# A helical minibinder against a restriction endonuclease S subunit

The target was subunit S of a restriction endonuclease from Bacillota, or possibly a single domain of that protein.

Target sequence: MKLGEVCDNISVTFDKTKQQVVLVNTSDVLNGKVTNHVLVNNKGLKGQFKKTFQKDDILYSEIRPKNKRFAFIDFNANDYVASTKLMVIRANKKVLPQYLYQVLKSEEVINQLQALAESRSGTFPQITFSELAQINVCIPKLDEQKEIANFLKLFDDKIENNKKINHHLVA

Starting binder sequence: SDDDDDDRDGLQDEDMEELIKEILRDIRKNFLFGKPSKKALKLLKKVIKAVKRKASKKDILDLLEELLEELEEEERRARRQ

In silico complex, binder last:
């Protein structure tokens, strides 16, 4: 089964009447998390900030897949605006968002996308959703997806907690 | 080749973390890009249960290795048709 059968690339312009927004550029997503949550005035925004997104969406950079510029949205994102350089990937009814996230963050997907990006241009390697959508994946029944995603998330959380302890000395 | 057995006993959490990461990388590949059997899913549940009951890291690693061996054997059988 192909990724494009279970998710969509969302391109919906944010509500321009909002007084304040949080800007999410590619530098503001890393390895599962959005790292900027600061509200700014919605006046004079650069044209690159356009896309709305919501809880359970995945932000995924079109640029340099190996840099892991992606995030799973587990919070209320009503006031958030993503850069046009980020794909907003939304699971359909065939896949749980957490399972889709596990697929998208996998070395298998990242390495395939990086190789595609490098084969086009050495200067600015970039991927499209159309290319991501062609990746072959296993999409089992929803209850099996839940078991697999819970298993993988369990160990991801343990590994992330150990990194926070080691990171404490630098700050 | 057996020096590692003496040092496994909770000595280096960083070494256990790296081994877990390597095993998990292969387990991810087989679950997300293969067609795991009911037996593999049963072993996966066994690992989850062991983690929840706070089993030792060695017991969890032994279960992860058993799971990976099953997944790799299933892949070999699938290749042979």
């Amino acid at each position: 089964m192909k990724l494009g059968e279970v998710c969509d690339n969302i391109s919906v312009t944010f509500d321009k009447t909002k007084q304040q927004v949080v800007l999410v550029n590619t530098s503001d997503v890393l390895n599962g998390k959005v790292t900027n949550h600061v509200l700014v005035n919605n006046k004079g925004l650069k044209g690159q900030f356009k896309k709305t997104f919501q809880k359970d969406d995945i932000l995924y950079s079109e640029i340099r897949p190996k840099n892991k510029r992606f995030a799973f949205i587990d919070f209320n994102a009503n006031d958030y605006v993503a850069s046009t350089k980020l794909m907003v990937i939304r699971a359909n009814k065939k896949v749980l968002p957490q399972y889709l996230y596990q697929v998208l963050k996998s070395e298998e997907v990242i390495n395939q996308l990086q190789a595609l990006a490098e084969s086009r241009s050495g200067t600015f390697p970039q991927i499209t959703f159309s290319e991501l959508a062609q990746i072959n994946v296993c999409i089992p029944k929803l209850d099996e997806q839940k078991e697999i995603a819970n298993f993988l998330k369990l160990f991801d959380d343990k590994i992330e907690n150990n990194k926070k302890i080691n990171h404490h000395l630098v700050a | 080749s057996d020096d590692d057995d003496d040092d496994r006993d909770g000595l280096q959490d960083e070494d256990m973390e790296e081994l877990i990461k390597e095993i998990l990388r292969d387990i991810r590949k087989n679950f997300l890009f293969g067609k795991p059997s009911k037996k593999a899913l049963k072993l996966l549940k066994k690992v989850i249960k062991a983690v929840k009951r706070k089993a030792s890291k060695k017991d969890i690693l032994d279960l992860l290795e058993e799971l990976l061996e099953e997944l790799e054997e299933e892949e070999r059988r699938a290749r042979r048709q």

The site was mostly helical. One stretch of the target displayed the hydrophobic side chains I148, F151, L152, L154, F155 and I159 among charged residues such as E144, E147, D156 and K158. Beside it lay a patch formed by Y99, Q102, V103, S106, E108, V109 and the loop residues V137 and C138. The binder, a three-helix protein of 81 residues, faced the site mainly with its first two helices. Throughout, residues numbered 99 or higher belong to the target.

All structures and outcomes were computed, and none was confirmed by experiment. Each trial made paired substitutions in the parent sequence, the best design up to that point, and was judged against it.

## 1. F31Y and L32W

Together, F31Y and L32W in helix 1 were predicted to weaken binding severely. In the parent, F31 rested against the target's I148, while L32 nestled among Y99, Q102, V103 and L152 and formed a backbone hydrogen bond with C138. The variant could not be placed reliably on the target, so its contacts are unknown. Tryptophan may have been too bulky for the space around L32, or the tyrosine hydroxyl may have been poorly accommodated. The parent was retained.

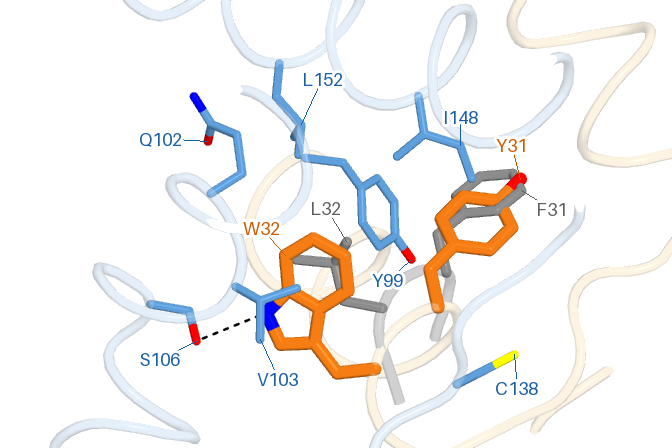
L32W and F31Y near target residues Y99, V103, C138 and I148, with old side chains in gray, new ones in orange and the target's residues in blue. These views use one predicted model apiece and draw its polar contacts as dashes; the discussion ignores those that don't recur across predictions.

## 2. L32I and F33R

The helix 1 substitutions L32I and F33R left predicted binding essentially unchanged. Isoleucine gave up the target's Y99, Q102 and L152 for E108 and V137, but kept V103 and the backbone bond to C138. F33 had spread across S106, E108, V109 and V137, whereas arginine met only E108. Its positive charge near that glutamate may have offset the lost aromatic packing, as may a new contact between the binder's R28 and S106. Neither substitution was kept.

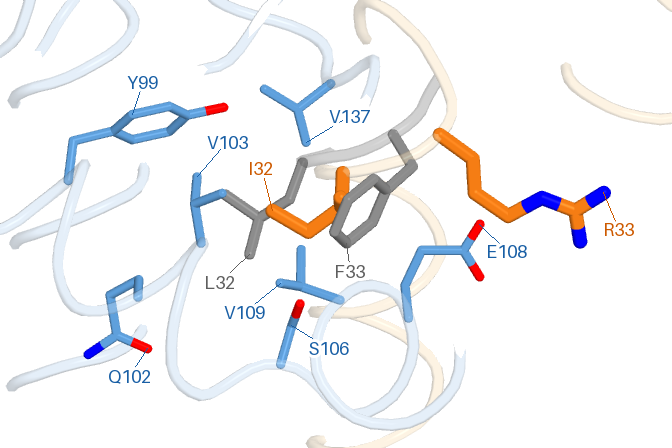
L32I and F33R beside the target's V103, S106, E108, V109 and V137.

## 3. E14D and R25N

Combining E14D with R25N, both in helix 1, was predicted to weaken binding. Position 14 had no persistent contact with the target as either acid. R25 had lain against the target's E107, which the shorter, neutral asparagine no longer reached. Losing a positive charge near an acidic surface was a plausible cause, although both new residues also favor helices less than those they replaced. The parent stood.

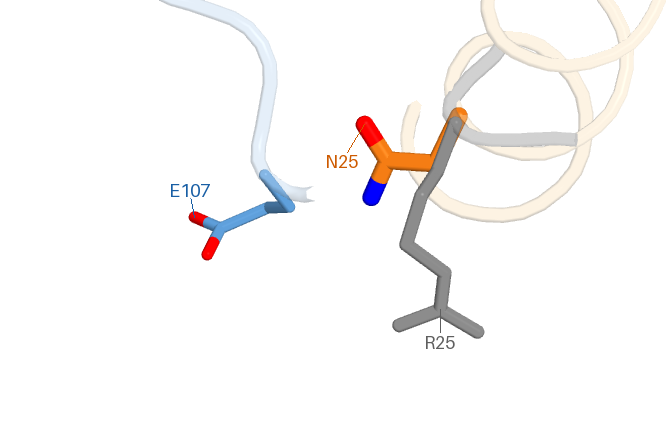
R25N and the target's E107.

## 4. R28K and V51I

With R28K in helix 1 and V51I in helix 2, predicted binding weakened. R28 had leaned on the target's L152 and formed a salt bridge with D156, despite lying near the like-charged K105. Lysine touched L152 and F155 but made no salt bridge, suggesting that arginine's longer reach and broad guanidinium group mattered. Isoleucine at 51 kept L154 and lost F155, and the binder's L32 and L44 parted from Q102 and E147, respectively. The pair was discarded.

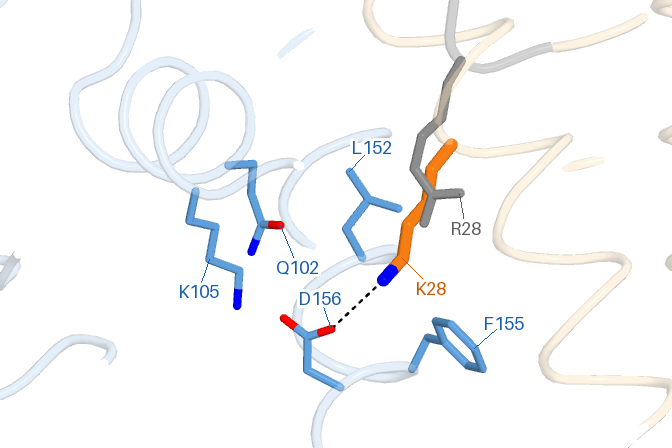
R28K with target residues K105, L152, F155 and D156.

## 5. L32I and V47T

Pairing L32I in helix 1 with V47T in helix 2 had no appreciable effect on predicted binding. Isoleucine again traded leucine's wider packing for the target's V103 and V137, with the C138 backbone bond intact. Threonine, polar but shaped like valine, preserved the contacts with F151 and F155. Elsewhere, losses at the binder's I27 and F33 may have been balanced by gains at R28 and V51. The parent was unchanged.

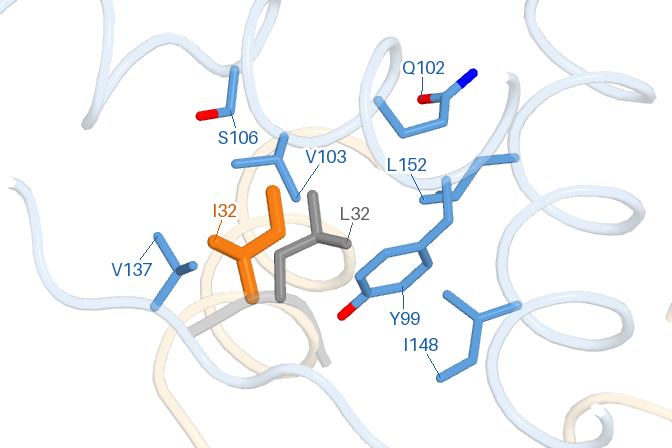
L32I among the target's Y99, Q102, V103, V137 and L152.

## 6. K29R and K45R

K29R in helix 1 and K45R in helix 2 were together predicted to strengthen binding. Position 29 lay against the target's E108 before and after. At 45, arginine preserved the salt bridge to E147, though not lysine's additional packing there. No new contact explained the gain. Arginine can offer a carboxylate more hydrogen bonds than lysine, which may have suited these glutamates, but neither substitution was tested alone. Both entered the parent sequence.

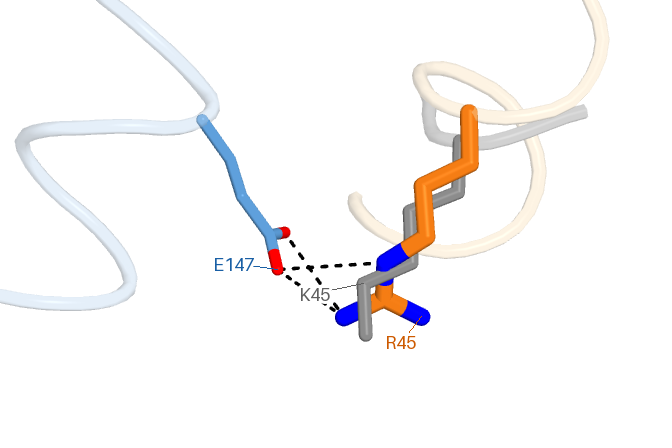
K45R and the target's E147.

## 7. F33Y and K57M

Predicted binding stayed about level with F33Y in helix 1 and K57M in helix 3. Tyrosine only grazed the target's E108 and C138, abandoning the broad footprint of phenylalanine, and the neighboring L32 lost Y99, Q102 and L152. Position 57 stayed clear of the target in both forms. New contacts from the binder's I20 to F155, F31 to F151 and L32 to E108 may have compensated. Neither change was carried forward.

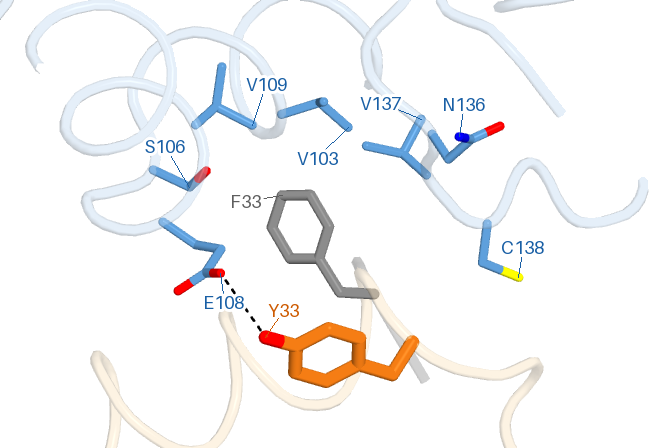
F33Y near the target's S106, E108, V109, V137 and C138.

## 8. E17K and F33V

The helix 1 pair E17K and F33V was predicted to weaken binding sharply. In the current parent, E17 formed hydrogen bonds with the target's N162 and N166, whereas lysine merely brushed N162. Valine at 33 retained only E108. The binder's L24 and V51 also lost F151 and F155, respectively, despite some gains elsewhere. Because arginine and tyrosine at 33 had shed packing without a net penalty, suspicion fell on the charge reversal at 17, though valine's small size and low helix propensity could also have contributed. The parent was kept.

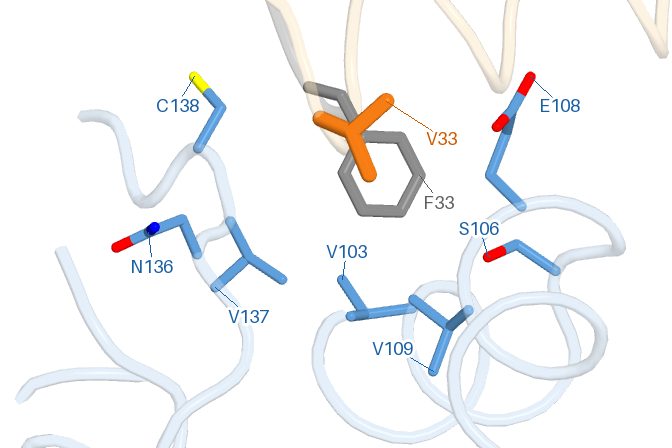
F33V with target residues S106, E108, V109 and V137.

## 9. D13E and V51M

D13E, in the loop before helix 1, and V51M, in helix 2, made little difference to predicted binding. Neither acid at 13 engaged the target consistently. The longer methionine kept valine's contacts with the target's L154 and F155 and extended to K158. Position 51 apparently had room for a larger side chain, but the added reach brought no evident benefit, and the variant was set aside.

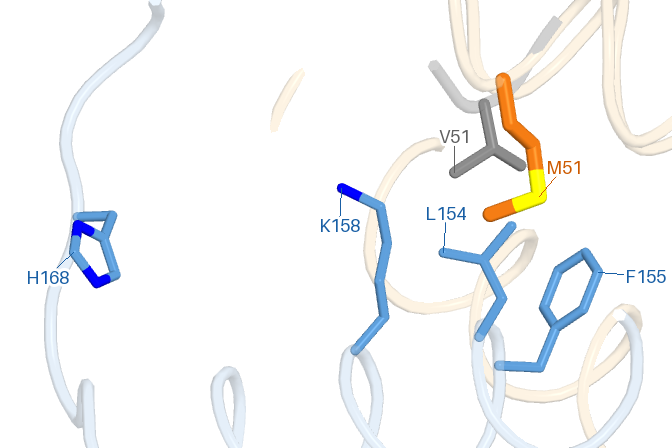
V51M beside the target's L154, F155 and K158.

## 10. L32A and V51I

Introducing L32A in helix 1 with V51I in helix 2 neither strengthened nor weakened predicted binding noticeably. Alanine retained only the target's V103 and the C138 backbone bond, while the binder's F31 gained a backbone hydrogen bond to Y99. Backbone pairing therefore seemed more important at 32 than a full leucine side chain. Isoleucine at 51 held both L154 and F155 this time, and its tolerance here made R28K the likelier liability in trial 4. The parent remained in place.

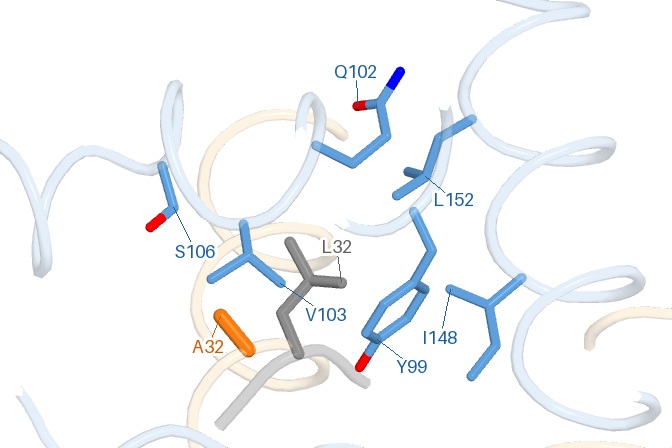
L32A near the target's Y99, Q102, V103 and L152.

## 11. I20L and L44V

Binding was predicted to weaken with I20L in helix 1 and L44V in helix 2. Leucine at 20 reached the target's F155, where isoleucine had no lasting contact in this parent. L44 had spanned E147, I148 and F151, but valine touched only F151. The shorter side chain probably left this surface underfilled, although I20L could not be excluded as a cause. Both substitutions were dropped.

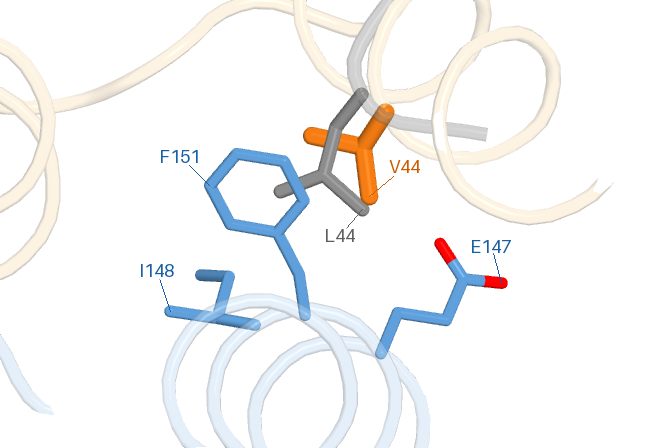
L44V with the target's E147, I148 and F151.

## 12. I27V and I48F

The combination of I27V in helix 1 and I48F in helix 2 was predicted to strengthen binding. Valine kept the target's F151 and, though smaller, added L152. Isoleucine at 48 had touched only F151, whereas phenylalanine covered N150, F151 and L154. The surrounding interface also shifted: the binder's I20 gained F155 and I159, L24 exchanged F151 for L152, R29 left E108, and L41 left I148. A broad ring on one side of F151 and a trimmed side chain on the other may have improved the fit, but their contributions were not separated. This variant became the parent sequence.

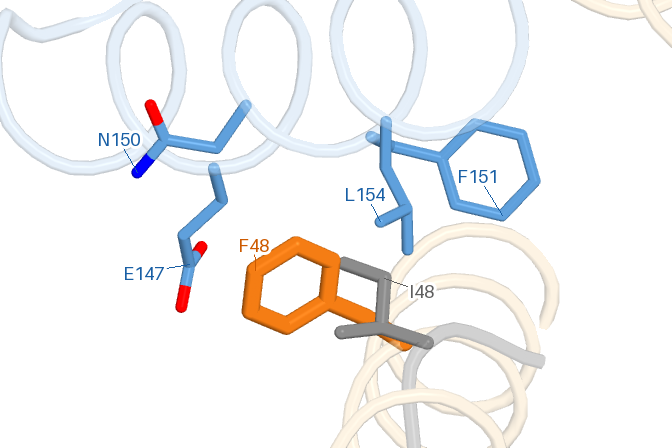
I48F among target residues E147, N150, F151 and L154.

## 13. R25E and F31A

R25E and F31A, both in helix 1, were jointly predicted to weaken binding. R25 had been in marginal contact with the target's E108, and glutamate, probably repelled by that acidic region, made no steady contribution. F31 had covered I148 and made a backbone hydrogen bond to Y99, while alanine only skimmed both. The binder's I20 lost I159, and L24 and V27 lost L152, although L41 and L44 reached I148 and K35 reached C138. Either substitution could have caused the decline, and neither was adopted.

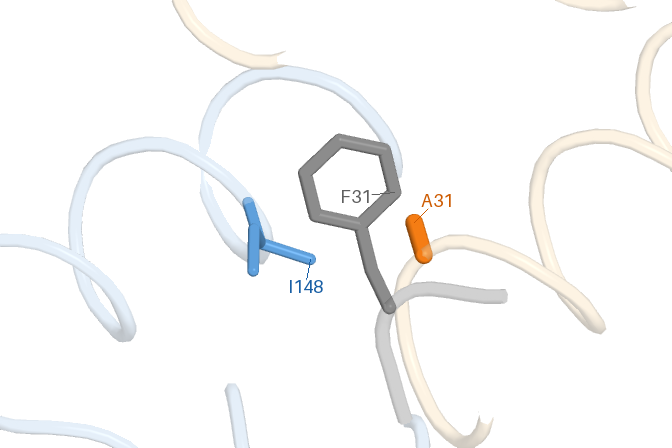
F31A and the target's I148.

## 14. L41M and L44I

The helix 2 substitutions L41M and L44I weakened predicted binding. Methionine extended the contact at 41 from the target's E144 to E147 and I148 as well. Position 44 touched F151 as either leucine or isoleucine, but the binder's F48 lost its contact with that ring. Like valine in trial 11, isoleucine branches close to the backbone, a shape that may have disturbed the packing around F151. The parent was retained.

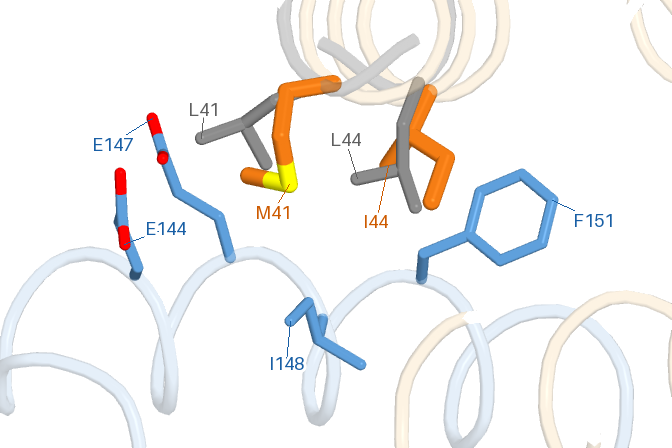
L41M and L44I beside the target's E144, E147, I148 and F151.

## 15. Q12L and L41M

With Q12L in the N-terminal loop and L41M in helix 2, predicted binding was much the same. Glutamine had made only glancing contact with the target's K158, N161, N162 and I165. Leucine settled against K158, I159 and N162, with a backbone hydrogen bond to N162, and methionine again spanned E144, E147 and I148. These added contacts gave no clear advantage, so the pair was not kept. The tolerance of L41M here pointed to L44I as the likelier cause of the decline in trial 14.

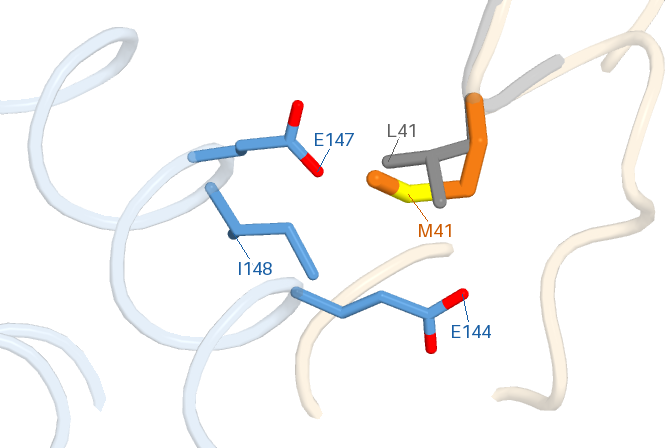
L41M with the target's E144, E147 and I148.

## The resulting design

The best design came from trial 12 and carried I27V, K29R, K45R and I48F. It was predicted to bind far more strongly than the starting sequence, and its interface was modelled with confidence.

Final binder sequence: SDDDDDDRDGLQDEDMEELIKEILRDVRRNFLFGKPSKKALKLLRKVFKAVKRKASKKDILDLLEELLEELEEEERRARRQ

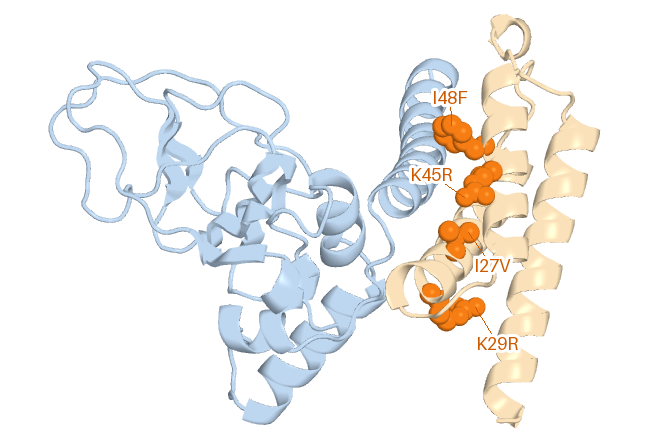
The whole final complex, with the target in pale blue, the binder in pale orange and side chains that differ from the start as orange spheres.

## What the target favored

The predictions favored a hydrophobic face wrapped around the target's F151, L152 and F155. The binder's I20, I23, L24, V27, L44, V47, F48 and L67 supplied it, with V51 against L154 and F31 against I148. The preferred combination placed a small aliphatic residue at 27, an aromatic ring at 48 and leucine at 44. Around this core, the favored design used arginine at 28 and 45 to form salt bridges with the target's D156 and E147, and at 25 and 29 near its acidic E107 and E108.

Position 32 kept its backbone bond to the target's C138 with leucine, isoleucine or alanine. Positions 33, 41, 47 and 51 also accepted some alternatives, without a predicted gain. The changes to avoid, each inferred from paired substitutions, were valine or isoleucine at 44, loss of arginine at 25 or 28, and alanine at 31. The predictions argued most strongly against F31Y with L32W and against E17K with F33V.